Mutating a nanobody against the BRCT domain of Brevibacillus brevis DNA ligase

The starting design is a 119-residue nanobody (VHH) that sits against a mostly helical face of its target, the BRCT domain of Brevibacillus brevis DNA ligase. All structures and binding effects here are computed, and none has been measured at the bench.

Target: GADLPFSGKTIVLTGTLTQMSRQEAEEAIARLGGKVTGSVSKKTDLVIAGEKAGSKLEKAEKLGVAVMDEAGFLQVLESNA

Starting nanobody: QVQLVETGGGLVQPGGSLRLSCAASGFTFYTFGMGWARQVPGKGLEWVSRIKPGGSKYYQDSVKGRFTISRDNAKSTVYLQMNSLKPEDTAVYYCAKLWWGYYGRASLWGQGTQVTVSS

Computed backbone of the complex, before any changes:
């Protein structure tokens, strides 16, 4: 619902997560109301960046898209566990 | 890397007790549910017990009242206290890290520890 942390947000995952697979992260994001897409655009609400996050992170910075590292993502998961 | 290491298995007589431990590393332990499953010889893998991040516990019917799951978030460790053991409890016991939000699905398994209950 409207109270979920990612409700209505378009999210891009980039780089390598250390604590879960990409599939697990995508399903966690979906359970928290978000939608994962493959490309960063001005419509992207958030980029979640793991290790070695290349050009998608750079594009997020150029477009002014909010960025969260893996630690931040895990904090959201903890708060909603 | 993300790792689960089980210890505490062994040979025990019927009616005996064992305590299994599973040391976790490489992930934020307290964020995830954890569980124990077992592989009984000649049968598939079956869930024995699961514990949510908030501490809620689940047990299969055949072990209720005899087994207790617990977790120590400060030590990143999950335990299975097994009392009143029966020969049918003989199995390889596996620790599991559960998918976030899905308490019936493992994202990682340990290597397992053998429990043998024999008269």
């Amino acid at each position: 619902g409207a109270d979920l942390p990612f409700s209505g947000k378009t999210i891009v995952l980039t780089g390598t997560l250390t604590q879960m697979s990409r599939q697990e992260a995508e399903e966690a994001i979906a359970r928290l109301g978000g939608k994962v897409t493959g490309s960063v655009s001005k419509k992207t609400d958030l980029v979640i960046a793991g290790e070695k996050a290349g050009s998608k992170l750079e594009k997020a910075e150029k477009l002014g898209v909010a960025v969260m590292d893996e630690a931040g993502f895990l904090q959201v998961l903890e708060s909603n566990a | 890397q993300v790792q689960l290491v089980e210890t505490g298995g062994g040979l025990v007589q019927p009616g005996g007790s064992l305590r299994l431990s599973c040391a976790a590393s490489g992930f934020t332990f307290y964020t995830f549910g954890m569980g124990w499953a077992r592989q009984v010889p000649g049968k598939g893998l079956e869930w024995v017990s699961r514990i949510k991040p908030g501490g809620s516990k689940y047990y299969q019917d055949s072990v209720k009242g005899r087994f207790t799951i617990s977790r120590d978030n400060a030590k990143s460790t999950v335990y299975l206290q097994m009392n009143s053991l029966k020969p049918e409890d003989t199995a390889v016991y596996y620790c599991a890290k559960l998918w976030w939000g899905y308490y019936g699905r493992a994202s990682l398994w340990g290597q397992g520890t053998q429990v043998t209950v024999s008269s």

Numbering runs sequentially along each chain, with no antibody scheme. In the binder's CDR1, T28 hydrogen-bonds to target Q19, while Y30, T31 and F32 lie across target E78, L77 and M20. P53 in CDR2 meets target A81. In CDR3, K97 hydrogen-bonds to the backbone of target Q19, and W99 through Y102 follow the target helix carrying E24, E27 and R31, with W100 also reaching target L77.

Every mutation is in the binder and is made on the incumbent, meaning the best design so far.

Trial 1. W100Y changes a CDR3 tryptophan that lies against target A28, R31, L32, L77, N80 and A81. It also hydrogen-bonds to the L77 backbone and, through its own backbone, to target E24. Next to the incumbent, the variant is predicted to bind worse. No reliable pose emerges, though a smaller ring plausibly covers less of this patch.

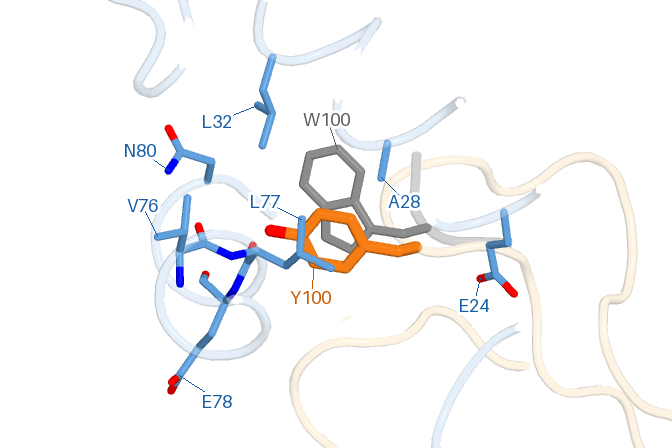
W100Y laid onto the earlier pose, with the old side chain gray, the new one orange and target residues, including E24, A28, L32 and L77, blue. These views use one predicted model apiece and draw its polar contacts as dashes; the description keeps to bonds found in a majority of the models.

Trial 2. G101E adds an acidic side chain to a CDR3 glycine whose backbone hydrogen-bonds to target R31. The prediction flags it as probably looser than the incumbent. Its placement is uncertain. A salt bridge looks possible on paper, but the loop may need glycine's flexibility or small size here.

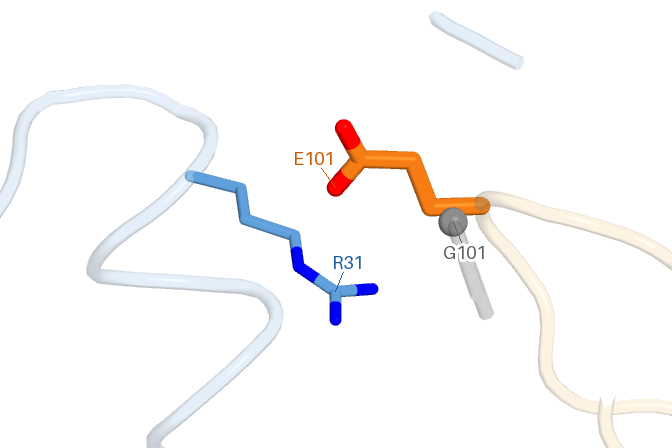
G101E beside target R31.

Trial 3. W99R replaces the CDR3 tryptophan resting on target Q23, E24 and E27. The modelled complex is less tight than the incumbent's, and its geometry is unresolved. Arginine would complement the glutamates in charge, so the likely lesson is that a broad ring lying over their aliphatic stems is worth more.

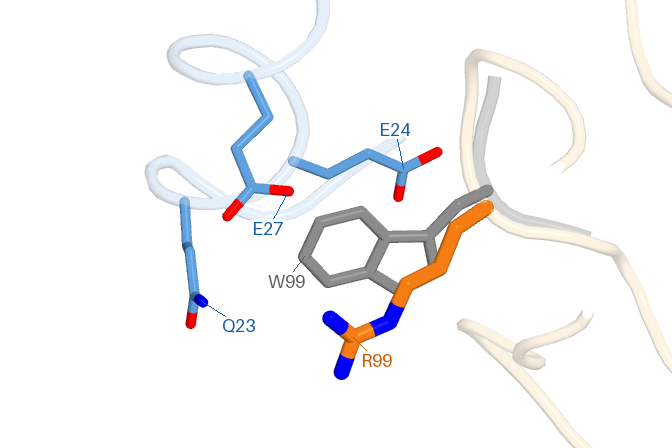
W99R laid onto the earlier pose, with target Q23, E24 and E27.

Trial 4. R105Y alters a CDR3 arginine that only grazes target Q23 and E27. On a quick computational pass, it seems to hurt binding. There are no dependable new contacts to inspect. Losing a positive charge near an acidic stretch could matter even with so little direct contact.

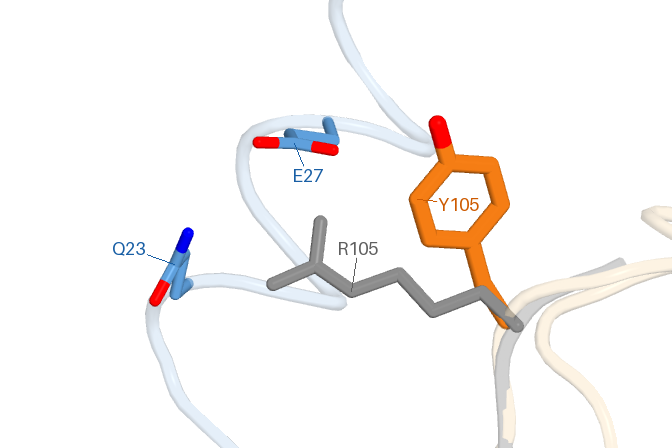
R105Y superimposed on the earlier pose, with target Q23 and E27.

Trial 5. P53W puts a large aromatic in place of the CDR2 proline that touches target A81. Applied to this binder, it yields a looser predicted complex, with no settled pose. The indole may be too bulky, or the proline may be helping to shape CDR2.

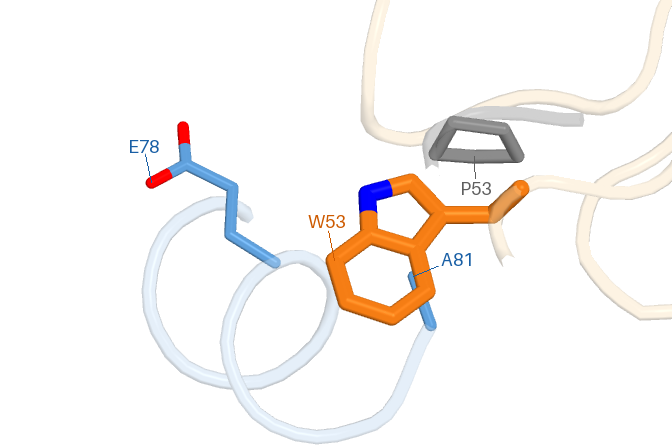
P53W with target E78 and A81.

Trial 6. T31Y enlarges a CDR1 threonine that sits against target L77 and E78. Versus the incumbent, it is computed to be weaker. The variant cannot be placed with confidence, but a reasonable guess is that a phenol ring needs more room than this spot offers.

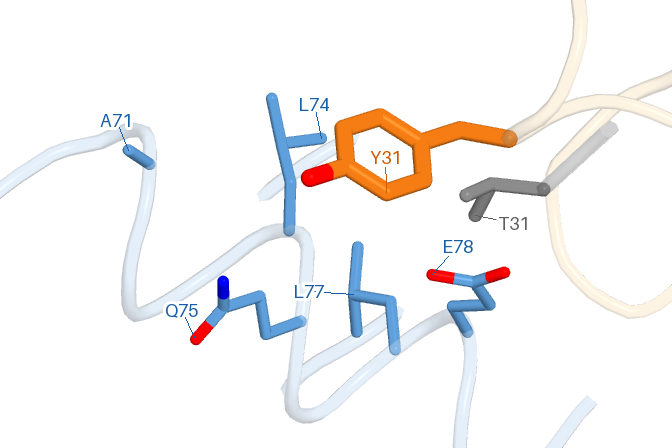
T31Y with target A71, L74, Q75, L77 and E78.

Trial 7. S107D changes a CDR3 serine at the very edge of contact with target E24. Next to the incumbent, the variant is expected to bind worse. Repulsion between the aspartate and that glutamate would make sense, although there is no trustworthy structure to check it against.

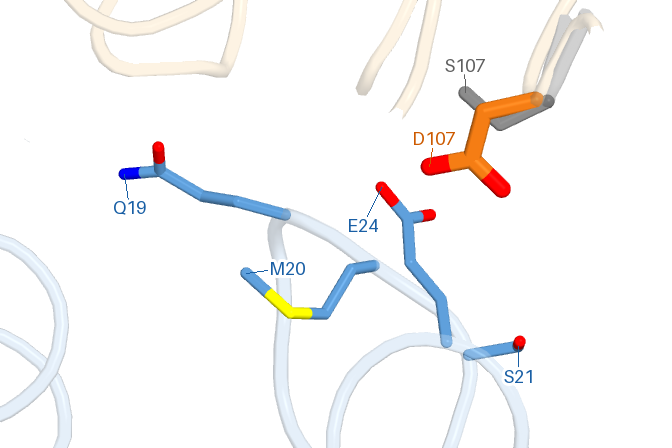
S107D laid onto the earlier pose, with target Q19, M20, S21 and E24.

Trial 8. Y30G removes the CDR1 ring that leans on target E78. The prediction flags it as probably tighter, and it becomes the incumbent. G30 hardly reaches E78, so the contacts do not explain the gain. Perhaps the tyrosine fits awkwardly, or glycine lets CDR1 settle into a more favorable shape.

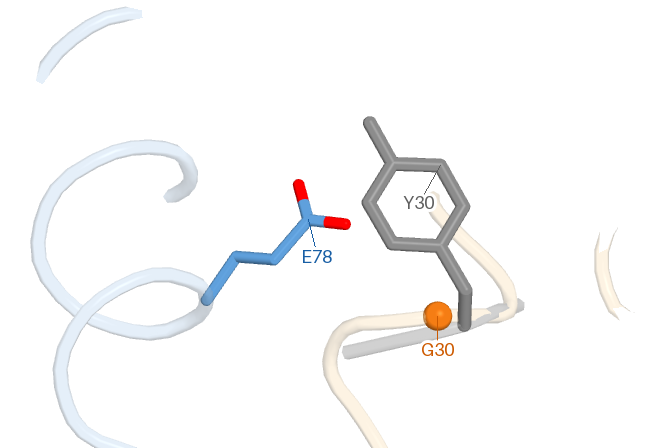
Y30G beside target E78.

Trial 9. W100S, on the Y30G background, strips away the indole that spans target A28, R31, L32, L77, N80 and A81. The complex is predicted to be far less tight than the incumbent's, and no convincing pose is found. Serine is presumably much too small and polar to cover these largely nonpolar surfaces.

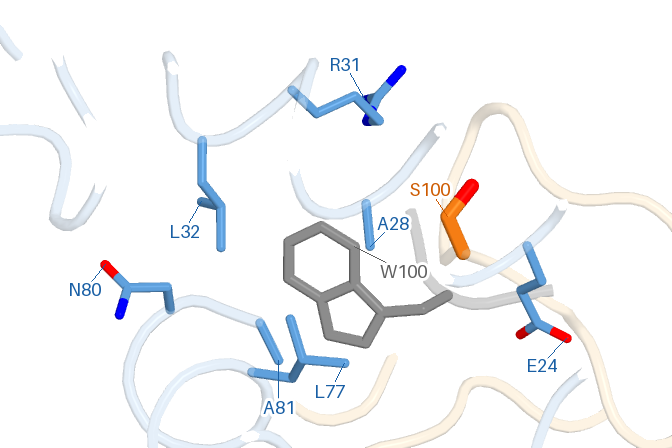
W100S laid onto the earlier pose, with target residues including A28, R31, L32 and L77.

Trial 10. T31V swaps a hydroxyl for a methyl on the threonine touching target L77 and E78. A quick computational pass says it helps binding a great deal, making Y30G+T31V the incumbent. V31 touches the same residues, which points to chemistry as the cause. Valine keeps the compact, branched shape that tyrosine lacks, and probably avoids the cost of burying a hydroxyl against leucine.

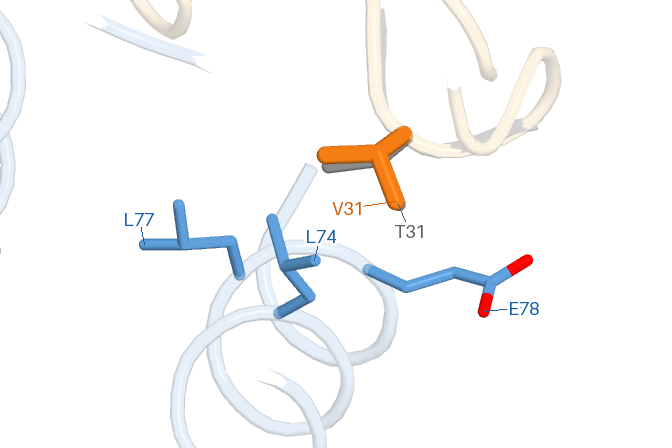
T31V with target L74, L77 and E78.

Trial 11. W99Y shrinks the aromatic lying over target Q23, E24 and E27. Applied to the incumbent, it yields a binder predicted to be looser. Y99 still rests on E24 but loses the packing against Q23 and E27. Together with W99R, this suggests that the breadth of the indole is what counts.

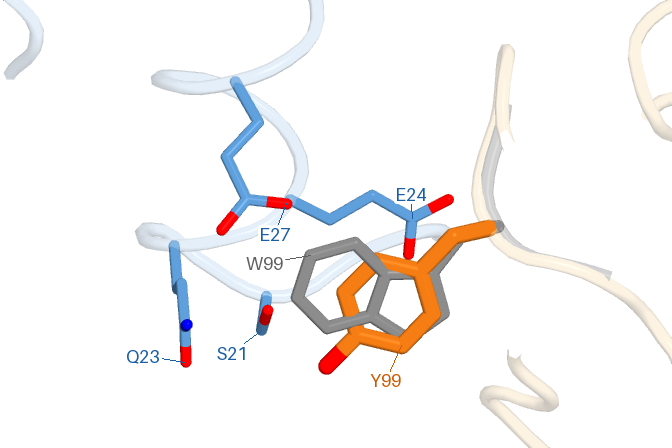
W99Y with target S21, Q23, E24 and E27.

Trial 12. V31Q puts a longer, polar side chain where valine meets target L77 and E78. Versus the incumbent, predicted binding is far weaker, with no well-defined pose. The tyrosine, threonine, valine and glutamine results all fit a site that prefers something compact and nonpolar.

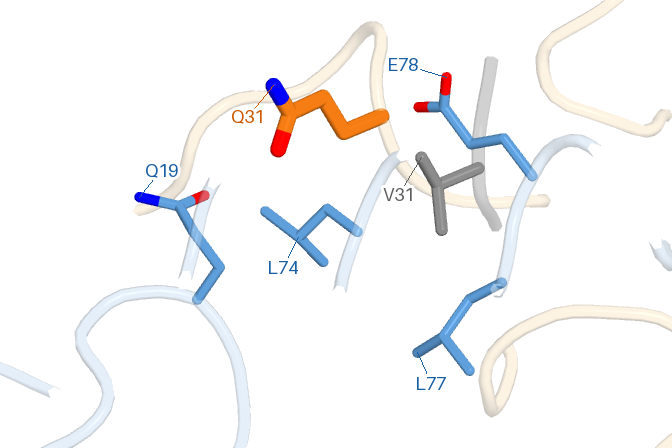
V31Q with target Q19, L74, L77 and E78.

Trial 13. W100Y comes up again, now on Y30G+T31V, replacing the indole that bridges target A28, R31 and L32 to L77, N80 and A81. Next to the incumbent, the variant is predicted to bind about equally well, and W100 stays. Y100 keeps the hydrogen bonds to target E24 and L77 and the packing on A28, L77 and A81. A new hydrogen bond to the N80 backbone may offset the packing it loses. The contrast with trial 1 suggests that a mutation's cost depends on the rest of the interface.

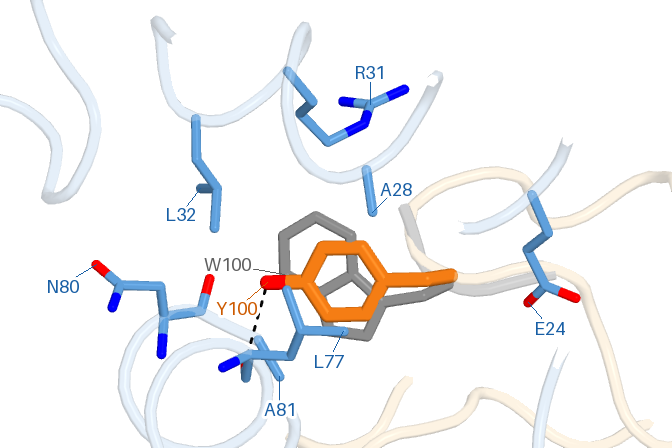
W100Y with target E24, A28, R31, L32, L77, N80 and A81.

Trial 14. W100M trades that same indole, between the target's A28 and L77 helices, for a flexible hydrophobic chain. The prediction flags it as probably far looser than the incumbent. Its contacts cannot be assigned reliably. Since tyrosine is tolerated on this background, the position seems to need a flat ring, a hydrogen-bond donor on a long side chain, or both.

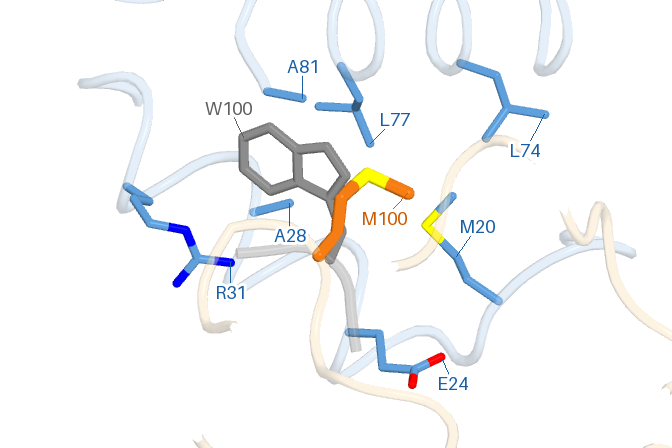
W100M with target residues including E24, A28, R31, L77 and A81.

Trial 15. F32Y adds a hydroxyl to the CDR1 phenylalanine that presses against target M20. The modelled complex is less tight than the incumbent's. Y32 still meets M20, so the contacts offer no clear explanation. The hydroxyl may be giving up water without finding a partner.

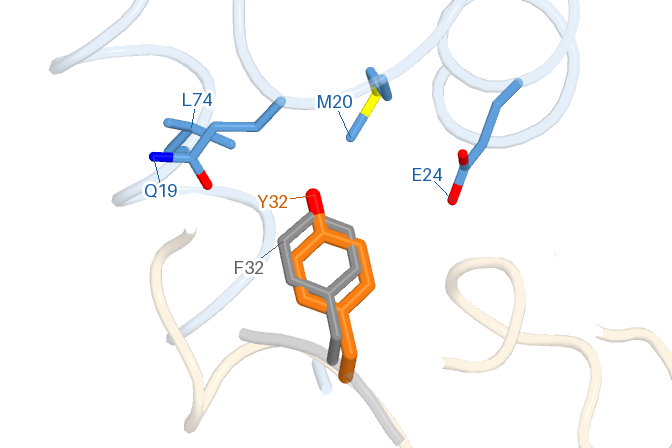
F32Y with target Q19, M20, E24 and L74.

Trial 16. Y102E replaces a CDR3 tyrosine that, in the incumbent, lies against target R31 and hydrogen-bonds to target E27. On a quick computational pass it seems to help binding, and the incumbent becomes Y30G+T31V+Y102E. E102 forms a salt bridge with R31, which apparently outweighs the lost contacts and the nearby negative charge of E27. Glutamate one position earlier fares worse in trial 2, so exactly where the charge goes seems to matter.

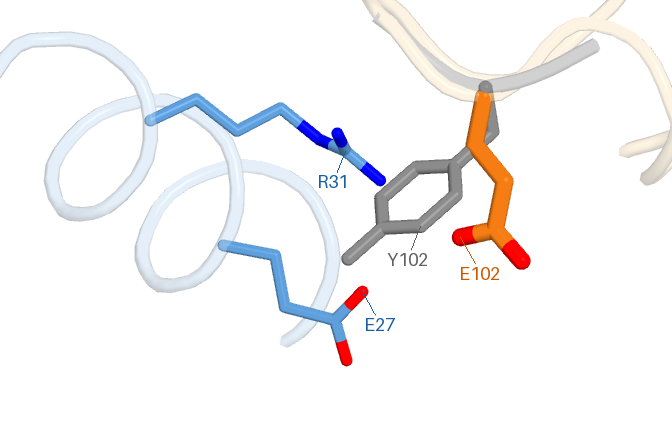
Y102E with target E27 and R31.

Trial 17. L98R puts a charge on a CDR3 position whose leucine only brushes target E24. Applied to this binder, it yields a far looser predicted complex with no credible pose. So slight a contact cannot explain the loss. The leucine may support the loop internally, positioning its neighbors W99 and W100.

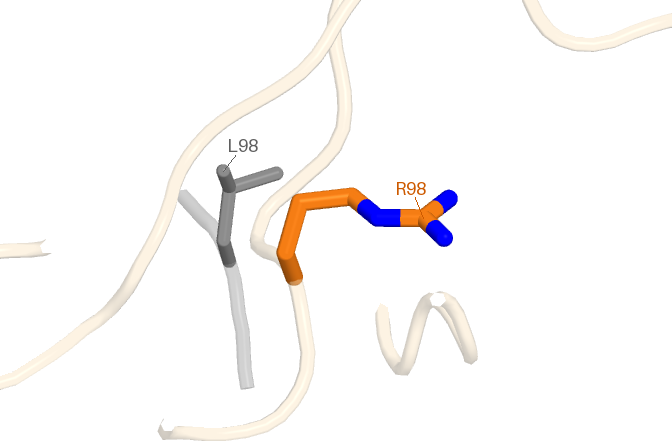
L98R, with no target residue near enough to draw.

Trial 18. F32S takes away the ring that covers target M20. Versus the incumbent, it is computed to be far weaker, and the binding geometry is uncertain. Aromatic rings pair well with methionine, and removing this one plausibly costs more than adding a hydroxyl to it, as F32Y does.

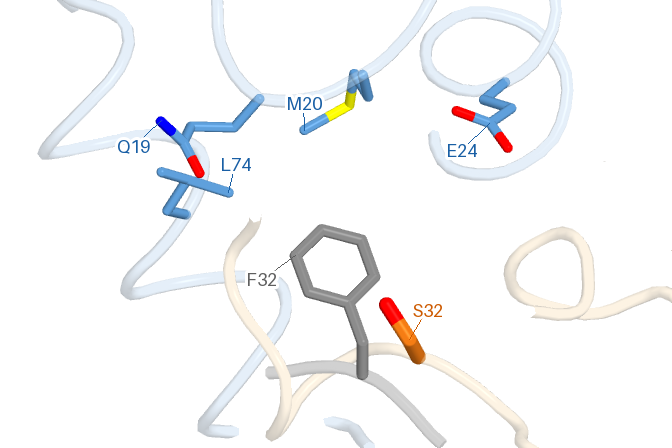
F32S with target Q19, M20, E24 and L74.

Trial 19. W99E places an acid where the indole lies across target Q23, E24 and E27. Next to the incumbent, the variant is predicted to bind far worse. The nanobody adopts a different pose, in which E99 contacts target R31 and forms a salt bridge with it. Lost packing and repulsion from E24 and E27 probably disfavor the original arrangement, and the new salt bridge does not make up for that.

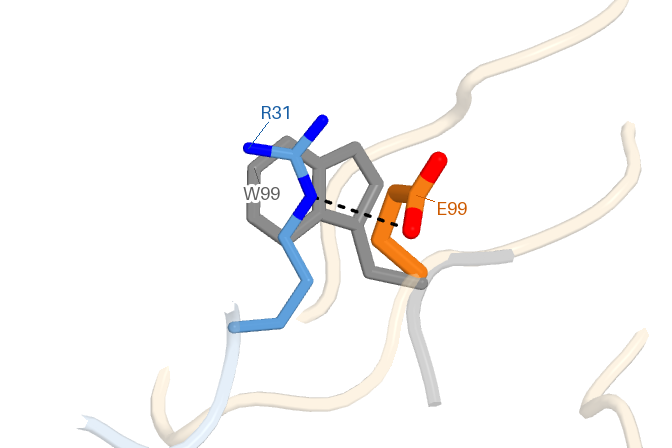
W99E with target R31, the old binder laid onto the new pose.

The best design overall is Y30G+T31V+Y102E. It is predicted to bind far better than the start, and its interface is modelled with confidence.

Final nanobody: QVQLVETGGGLVQPGGSLRLSCAASGFTFGVFGMGWARQVPGKGLEWVSRIKPGGSKYYQDSVKGRFTISRDNAKSTVYLQMNSLKPEDTAVYYCAKLWWGEYGRASLWGQGTQVTVSS

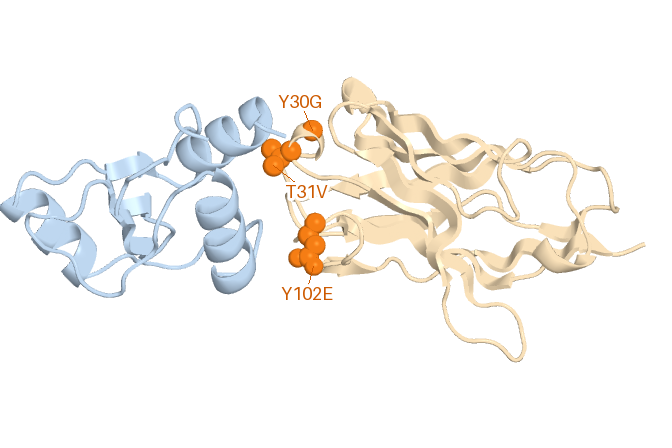
The whole final complex, with the target pale blue, the binder pale orange and the side chains that differ from the start as orange spheres.

So what does this target want? In CDR3, the predictions favor adjacent large aromatics. Binder position 99 does best with tryptophan spread over target Q23, E24 and E27. Position 100 suits a hydrogen-bonding ring between the target's A28 and L77 helices: tryptophan, or tyrosine once Y30G+T31V is present. Target R31 is best met by the backbone of a glycine at 101 and a glutamate at 102.

In CDR1, the predictions favor glycine over tyrosine at 30, a compact nonpolar valine at 31 and phenylalanine at 32 against target M20. The valine gives the largest single predicted gain and, in the final model, touches target L74 as well as L77 and E78. Binder F27, T28 and K97 engage target Q19, though no trial tests them.

The predictions argue against bulky or polar residues at binder position 31, a hydroxyl at 32, and losing the ring at 32, 99 or 100. They also disfavor acids at 99, 101 and 107, and tryptophan in place of P53. Even L98 and R105, which make little contact with the target, are predicted to serve better than the replacements tried.